# Designing a minibinder for a CPL1-like domain

The target is a CPL1-like domain-containing protein from Russulales.

Target sequence: MVSSQLCPATLSACPISSDAISRDVNMLITHGFECVDFRTDLESCGGCAVVDASHDCTSIDGVKSVSCVSGRCQVNACQRGFIPSADGELCLPVL

Starting binder sequence: MMERIMREAERMWREVERLAAKKPAQIYIFLSLRDKYRELQRIYRGGESERALRLLRHNMRRFEKLYRLFLQ

The two are predicted to dock like this:
Amino acid sequence: MVSSQLCPATLSACPISSDAISRDVNMLITHGFECVDFRTDLESCGGCAVVDASHDCTSIDGVKSVSCVSGRCQVNACQRGFIPSADGELCLPVL
Amino acid sequence: MMERIMREAERMWREVERLAAKKPAQIYIFLSLRDKYRELQRIYRGGESERALRLLRHNMRRFEKLYRLFLQ
Repeated sequence: MVSSQLCPATLSACPISSDAISRDVNMLITHGFECVDFRTDLESCGGCAVVDASHDCTSIDGVKSVSCVSGRCQVNACQRGFIPSADGELCLPVL
Repeated sequence: MMERIMREAERMWREVERLAAKKPAQIYIFLSLRDKYRELQRIYRGGESERALRLLRHNMRRFEKLYRLFLQ
């Protein structure tokens, strides 16, 4: 959920807690928000992680190195015991 | 309270800086850590308040997660 009233034109507002997931500007101000770039932010890639945890690239199981490119997580390296999936979106256990 | 959080963040950031040349594959994590550390500093310099503390704690949790990932 995005509010252009709270952030510069290229950024989107994300609540910092689940209590403020609504789009109400007053709730965001009261409970806290941050302005993020959905295109490149590792922790809000393509959307707010508090709304959908898959937007947090750093939470990919087994990931070591990751980037956010055009709003999609790209796995650059996996931890020992994992290898990147064919589509580059996950780390899969080797064993 | 905010001072303690910032001292810990600074300690962690200094270690990240020291190790950065040894971990070139972690460039995107490093850049995110740098941006987050700058955000922590900005919140801290803006003064103490309940809102500032909530924002600082939120950003510190994310900074710690990135830091642990960087060290792996």

All structures and binding outcomes here are computed rather than measured, and reflect a model's judgment of the interface.

## The binder's loops and the start of helix 2

The variant carrying Q26→K and I29→W is predicted to lose much of the strength of its parent, the best design so far. In the parent, loop residue Q26 hydrogen-bonds to the backbone of target K64, while I29 in helix 2 grazes target L42 and V66. The variant cannot be placed reliably on the target. Lysine may be repelled by target K64, or tryptophan may be too large, but the two effects cannot be separated. Neither swap is kept.

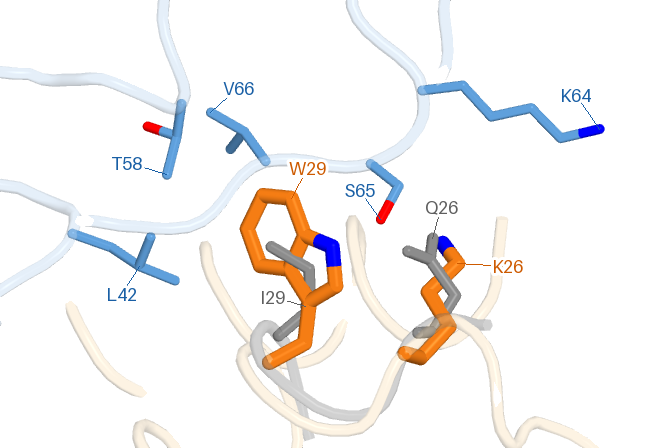
I29→W and Q26→K near target L42, K64, S65 and V66, with old side chains gray, new ones orange and target residues blue. Here and below, any dashes link polar atoms that lie close in one sampled model; a bond that most other predictions lack is treated as absent in the text.

The thing to know about Q72→N, at the binder's C-terminus, is that it leaves the predicted interaction about the same. Q72 lies against target Q79 and hydrogen-bonds to it, whereas the shorter asparagine only skims target V63, K64 and Q79. That hydrogen bond therefore seems to contribute little. The parent stays.

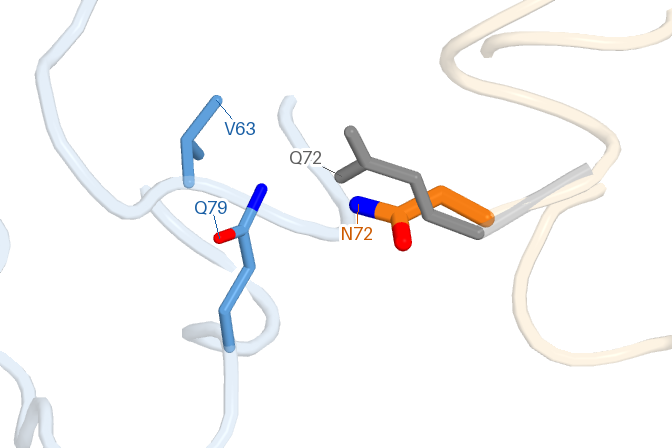
Q72→N beside target V63 and Q79.

Once I29→L and Q72→E are introduced, the modelled interaction weakens. L29 remains in marginal contact, now with target L42, T58 and K64. E72 keeps the hydrogen bond to target Q79 but loses the packing, and binder L69 no longer rests against target V63 and K64. Looser packing at this end may explain the loss, though either swap could be responsible. Both are dropped.

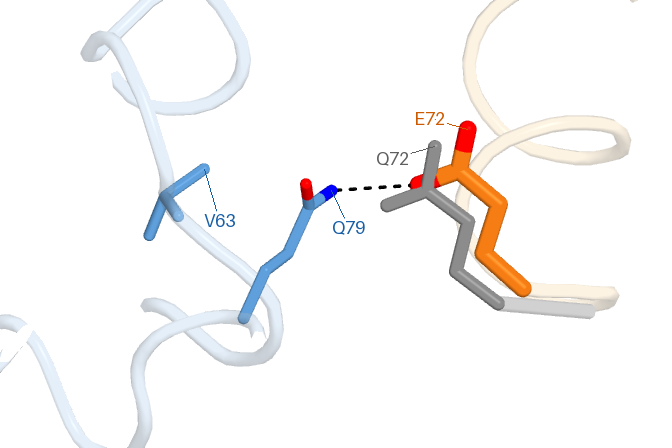
Q72→E beside target V63 and Q79.

## Helix 3 around position 65

Predicted affinity following L55→R and K65→R turns out lower. In the parent, L55 makes a hydrophobic contact with target I16. K65 forms a salt bridge with target D56, lies along target T58 and S59, and hydrogen-bonds to that serine. The variant's position is uncertain. Arginine preserves the charge at 65 but changes the shape, and at 55 it puts a charge beside a nonpolar partner. Either could be costly, and the parent stays.

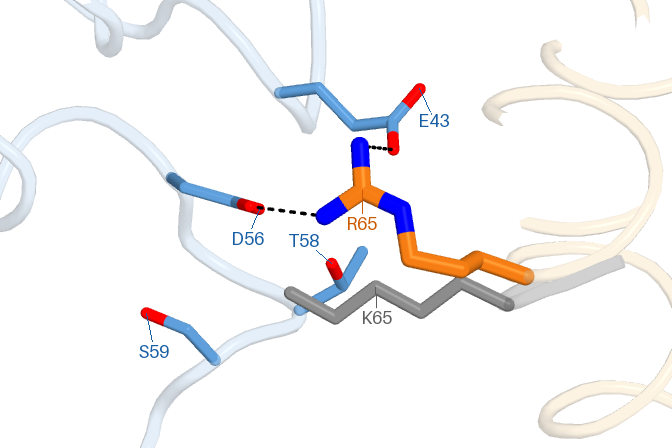
K65→R among target E43, D56, T58 and S59.

The variant with N59→R and K65→Y loses predicted strength against the parent. N59 only brushes target E34, while tyrosine at 65 removes the charge that pairs with target D56. Losing that salt bridge is a plausible cause, but there is no dependable structure to show what either new residue does. Neither is kept.

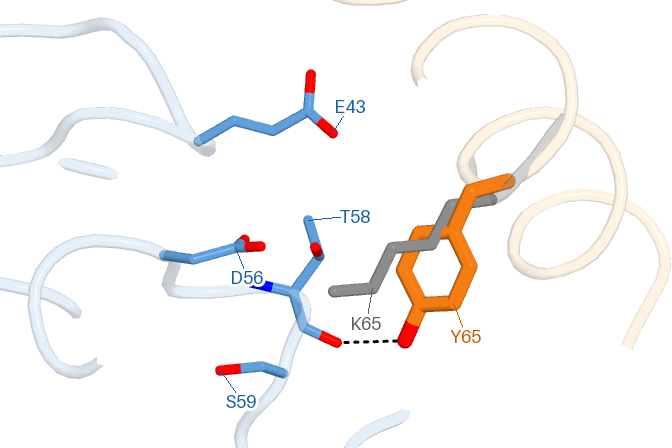
K65→Y among target E43, D56, T58 and S59.

The thing to know about S32→W with K65→Y is that the pair greatly weakens the predicted interaction. Position 65 again loses its charge, and a small helix 2 serine at the edge of target L42 gives way to a bulky indole. No clear binding mode emerges. The steeper fall suggests an added cost from tryptophan, although this variant also lacks N59→R. The starting design remains the parent.

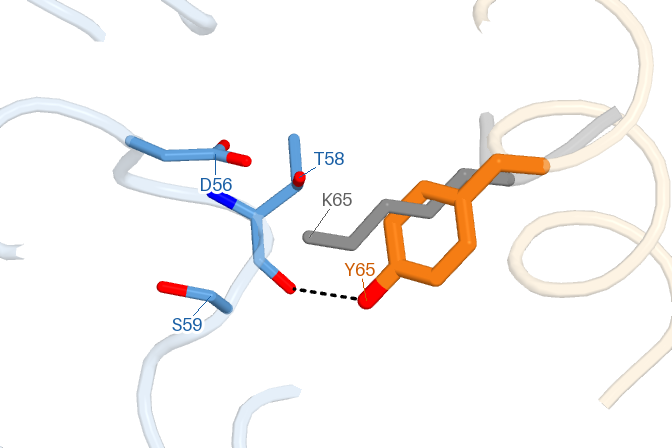
K65→Y near target D56, T58 and S59.

## Along the target strand from K64 to S67

Once A25→T is introduced, the modelled interaction persists essentially unaltered. This loop position hydrogen-bonds to target S65 through its backbone both before and after the swap. Such a bond needs no particular side chain, which probably explains the tolerance. Alanine stays.

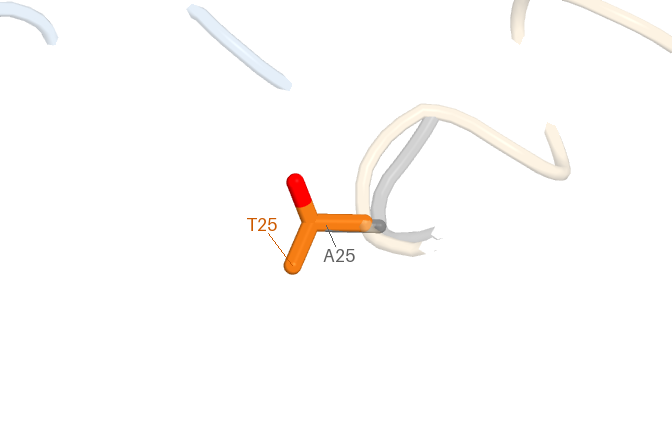
A25→T, with no target residue close enough to be drawn.

Predicted affinity following Y28→D and R62→S turns out much higher. In helix 2, Y28 leans on target S67, whereas D28 hydrogen-bonds to it, a natural pairing for a carboxylate and a serine. In helix 3, R62 gives up salt bridges to target E34 and E43, and the smaller S62 hydrogen-bonds to E43.

The neighbours adjust too. Binder Q26 gains packing and a hydrogen bond with target S65, binder K36 moves its salt bridge from target E43 to E34, and binder K65 loses its hydrogen bond to target S59. This comparison cannot divide the credit between the swaps, and both pass into the new parent.

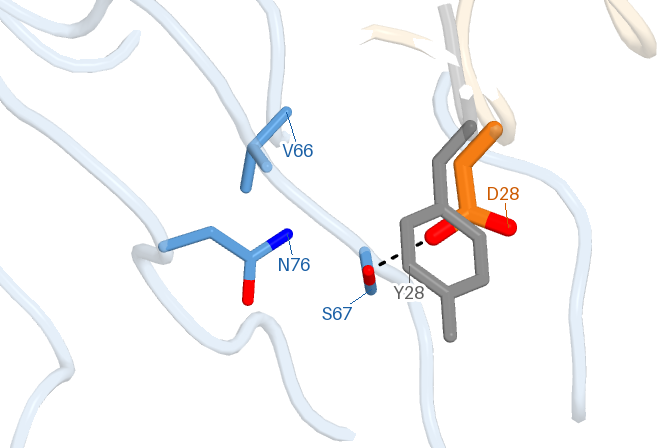
Y28→D near target V66, S67 and N76.

The D28→Y variant, which restores tyrosine while retaining S62, loses predicted strength against this parent. The hydrogen bond to target S67 reverts to packing, and binder Q26 stops packing against target S65. Binder S32 settles against target L42, but that does not compensate. This single swap shows that aspartate is favored here, probably because it suits the polar strand. D28 stays.

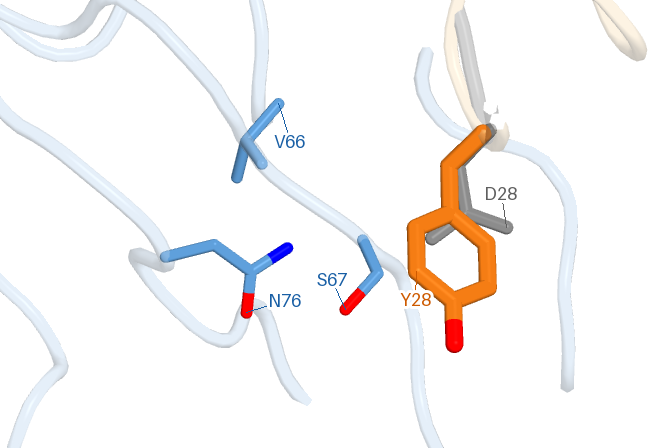
D28→Y near target V66, S67 and N76.

## Helix 3 and the target's acidic patch

The thing to know about R54→S with L69→Q is that they sharply weaken the predicted interaction. R54 reaches the backbone of target T30 with a hydrogen bond, while the short serine merely grazes target I16. L69 nestles against target T58, V63 and K64, and glutamine trades that packing for hydrogen bonds to the backbone of the last two. Binder Q26 also loses its bond to target S65, and binder Q72 its packing with target Q79. The new hydrogen bonds apparently cannot repay these losses, and both swaps are dropped.

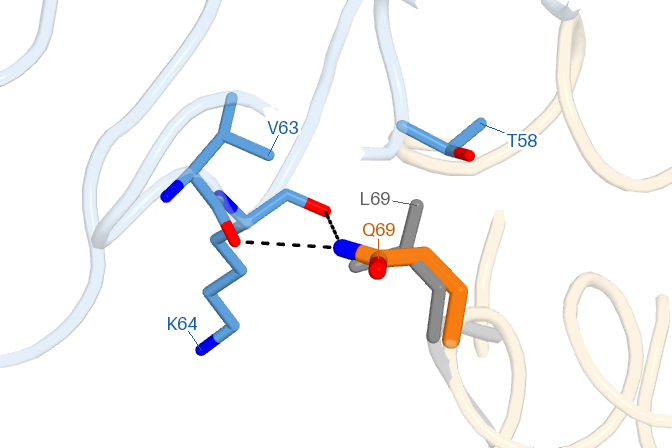
L69→Q beside target T58, V63 and K64.

Once Q26→L and H58→M are introduced, the modelled interaction weakens greatly. In the parent, Q26 hydrogen-bonds to target K64 and S65, and H58 both touches target I16 and hydrogen-bonds to target E34. The nonpolar replacements cannot supply equivalent side-chain bonds. That may be the cause, but the variant has no trustworthy placement to confirm it. The parent stays.

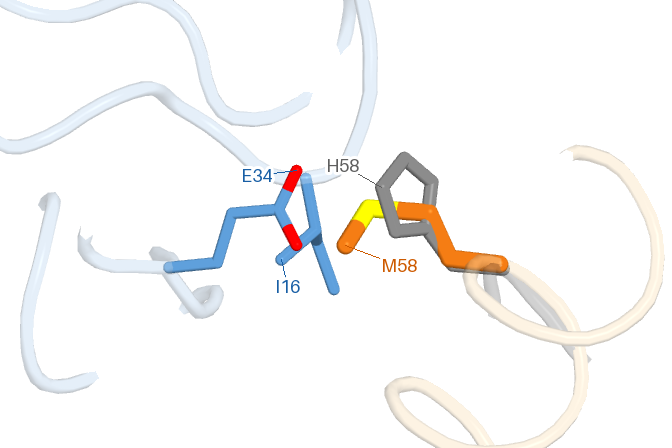
H58→M beside target I16 and E34.

Predicted affinity following K36→R, in helix 2, turns out higher. Lysine pairs with target E34 alone, whereas arginine forms salt bridges with both E34 and E43. Its broad guanidinium group seems well suited to spanning the glutamates that binder R62 engages in the starting design. Binder R54 also gains a hydrogen bond to the backbone of target H31. This variant becomes the parent.

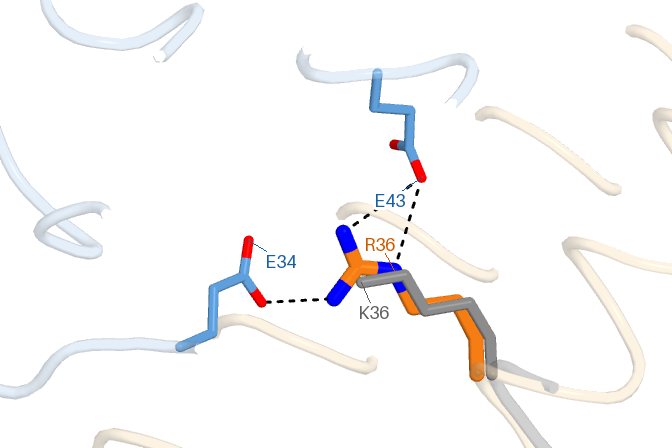
K36→R beside target E34 and E43.

## Facing target L42 and E43

The variant with S32→V and S62→A loses much of the parent's predicted strength. Both swaps remove a hydroxyl: S32 sits lightly against target L42, and S62 hydrogen-bonds to target E43. The variant's docking is unresolved, so the lost bond and valine's branched shape both remain possible causes. The serines stay.

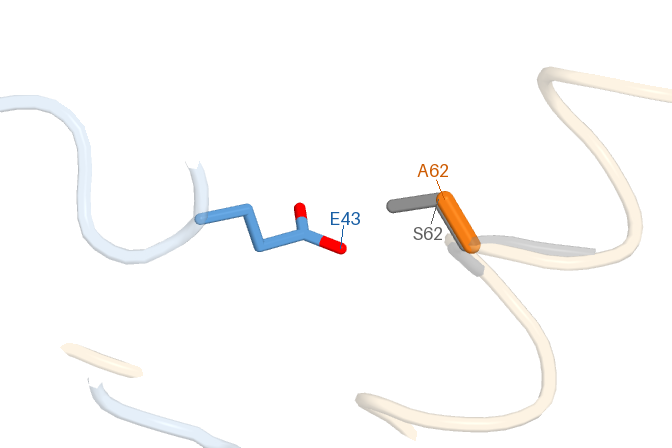
S62→A near target E43, with the variant laid onto the parent's pose.

The thing to know about S32→W alone is that it severely weakens the predicted interaction. Serine makes only slight contact with target L42, yet with tryptophan no convincing complex forms. The likely lesson is that a lightly contacting residue need not have room to grow. The swap is discarded.

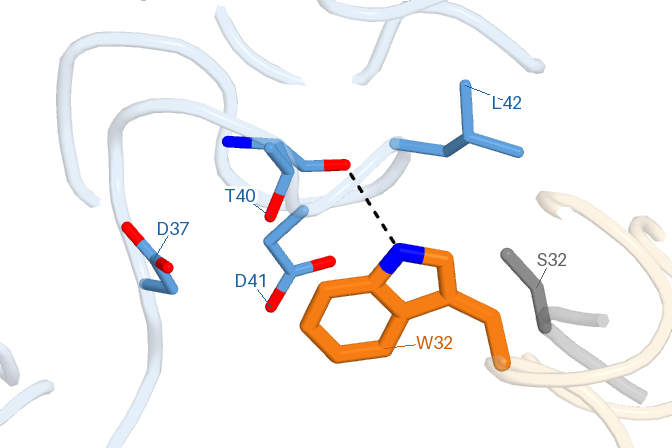
S32→W near target D37, T40, D41 and L42.

## Along the length of helix 3

Once R54→K and K65→H are introduced, the modelled interaction weakens sharply. In this parent, R54 hydrogen-bonds to the backbone of target T30 and H31, while K65 forms salt bridges with target E43 and D56 and a hydrogen bond with target T58. Lysine offers fewer donors than arginine, and histidine is shorter than lysine and mostly neutral. Either could matter, but the new contacts cannot be established. The parent stays.

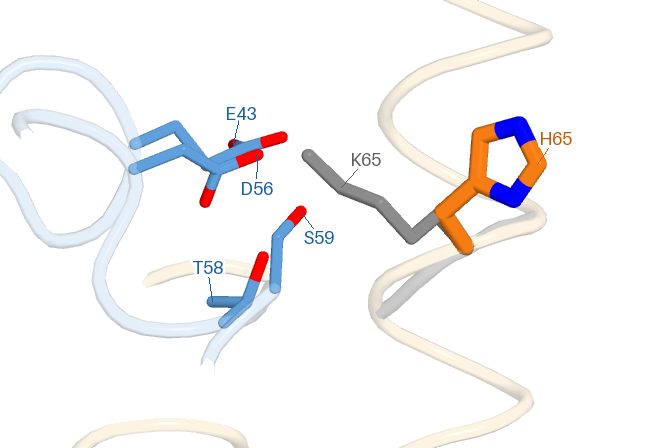
K65→H near target E43, D56, T58 and S59, with the variant overlaid on the parent's pose.

Predicted affinity following I29→H and S62→Y turns out far lower. I29 skims target L42, K64 and S65, and S62 hydrogen-bonds to target E43. A polar ring at 29 may suit its surroundings poorly, or a rigid ring at 62 may crowd the glutamate. Without a reliable arrangement these remain guesses, and neither swap is kept.

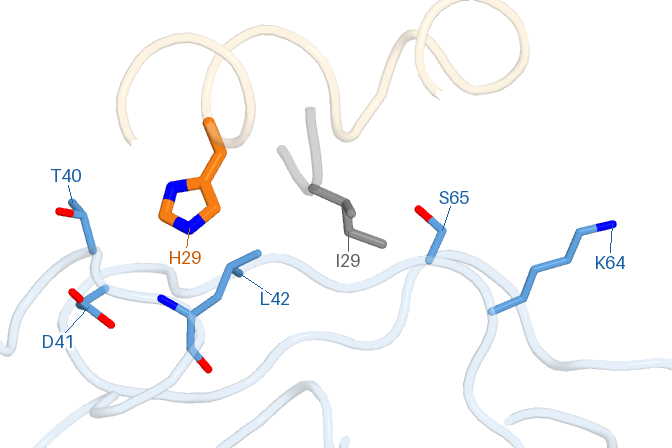
I29→H near target L42, K64 and S65, with the variant superimposed on the parent's pose.

The variant with R51→L and Q72→L gains predicted strength over the parent. R51 lightly touches target I29 and F33, and L51 is similarly peripheral along target I29 to G32. L72 still rests against target Q79, without the hydrogen bond. These contacts do not explain the gain, and neither swap is tested alone. Both are carried forward.

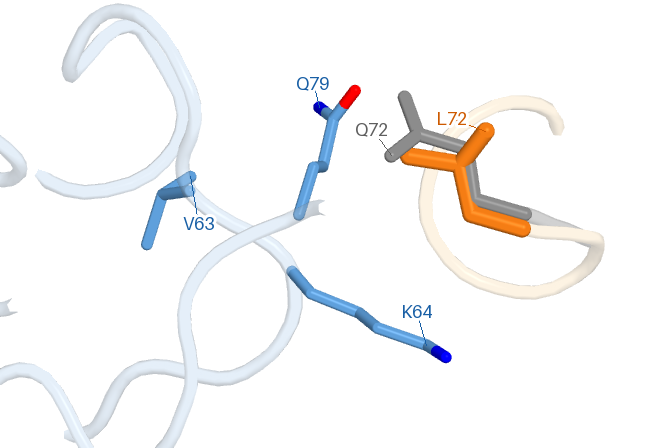
Q72→L beside target V63, K64 and Q79.

## The interface as a whole

The best design combines Y28→D, K36→R, R51→L, R62→S and Q72→L. Its interface is modelled with confidence, and its predicted binding is far stronger than that of the starting design.

Final binder sequence: MMERIMREAERMWREVERLAAKKPAQIDIFLSLRDRYRELQRIYRGGESELALRLLRHNMRSFEKLYRLFLL

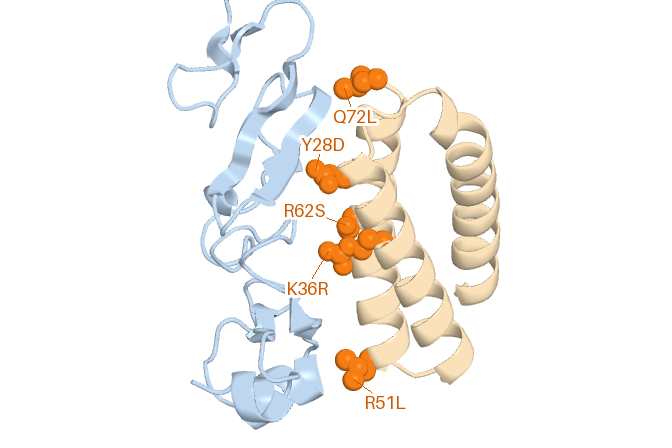
The final complex, with the target pale blue, the binder pale orange and side chains that differ from the start as orange spheres.

The predictions favor polar partners along the target strand from K64 to S67: the binder's backbone at 25, glutamine at 26 and aspartate at 28. Against target E34, E43 and D56, they favor arginine at 36 and lysine at 65, supported by hydrogen bonds from binder H58 and S62. Around this polar core, binder L55 covers target I16, L66 and L69 lie against target T58 and its surroundings, and R54 reaches the target backbone. Leucines at 51 and 72 are favored as a pair.

The preferences for D28, R36 and serine over tryptophan at 32 rest on single swaps, while most others are inferred from paired ones. With that caution, the predictions argue against bulk at 32, replacing I29, S62 or K65, removing the polar groups at 26 and 58, and putting polar side chains in place of L55 or L69.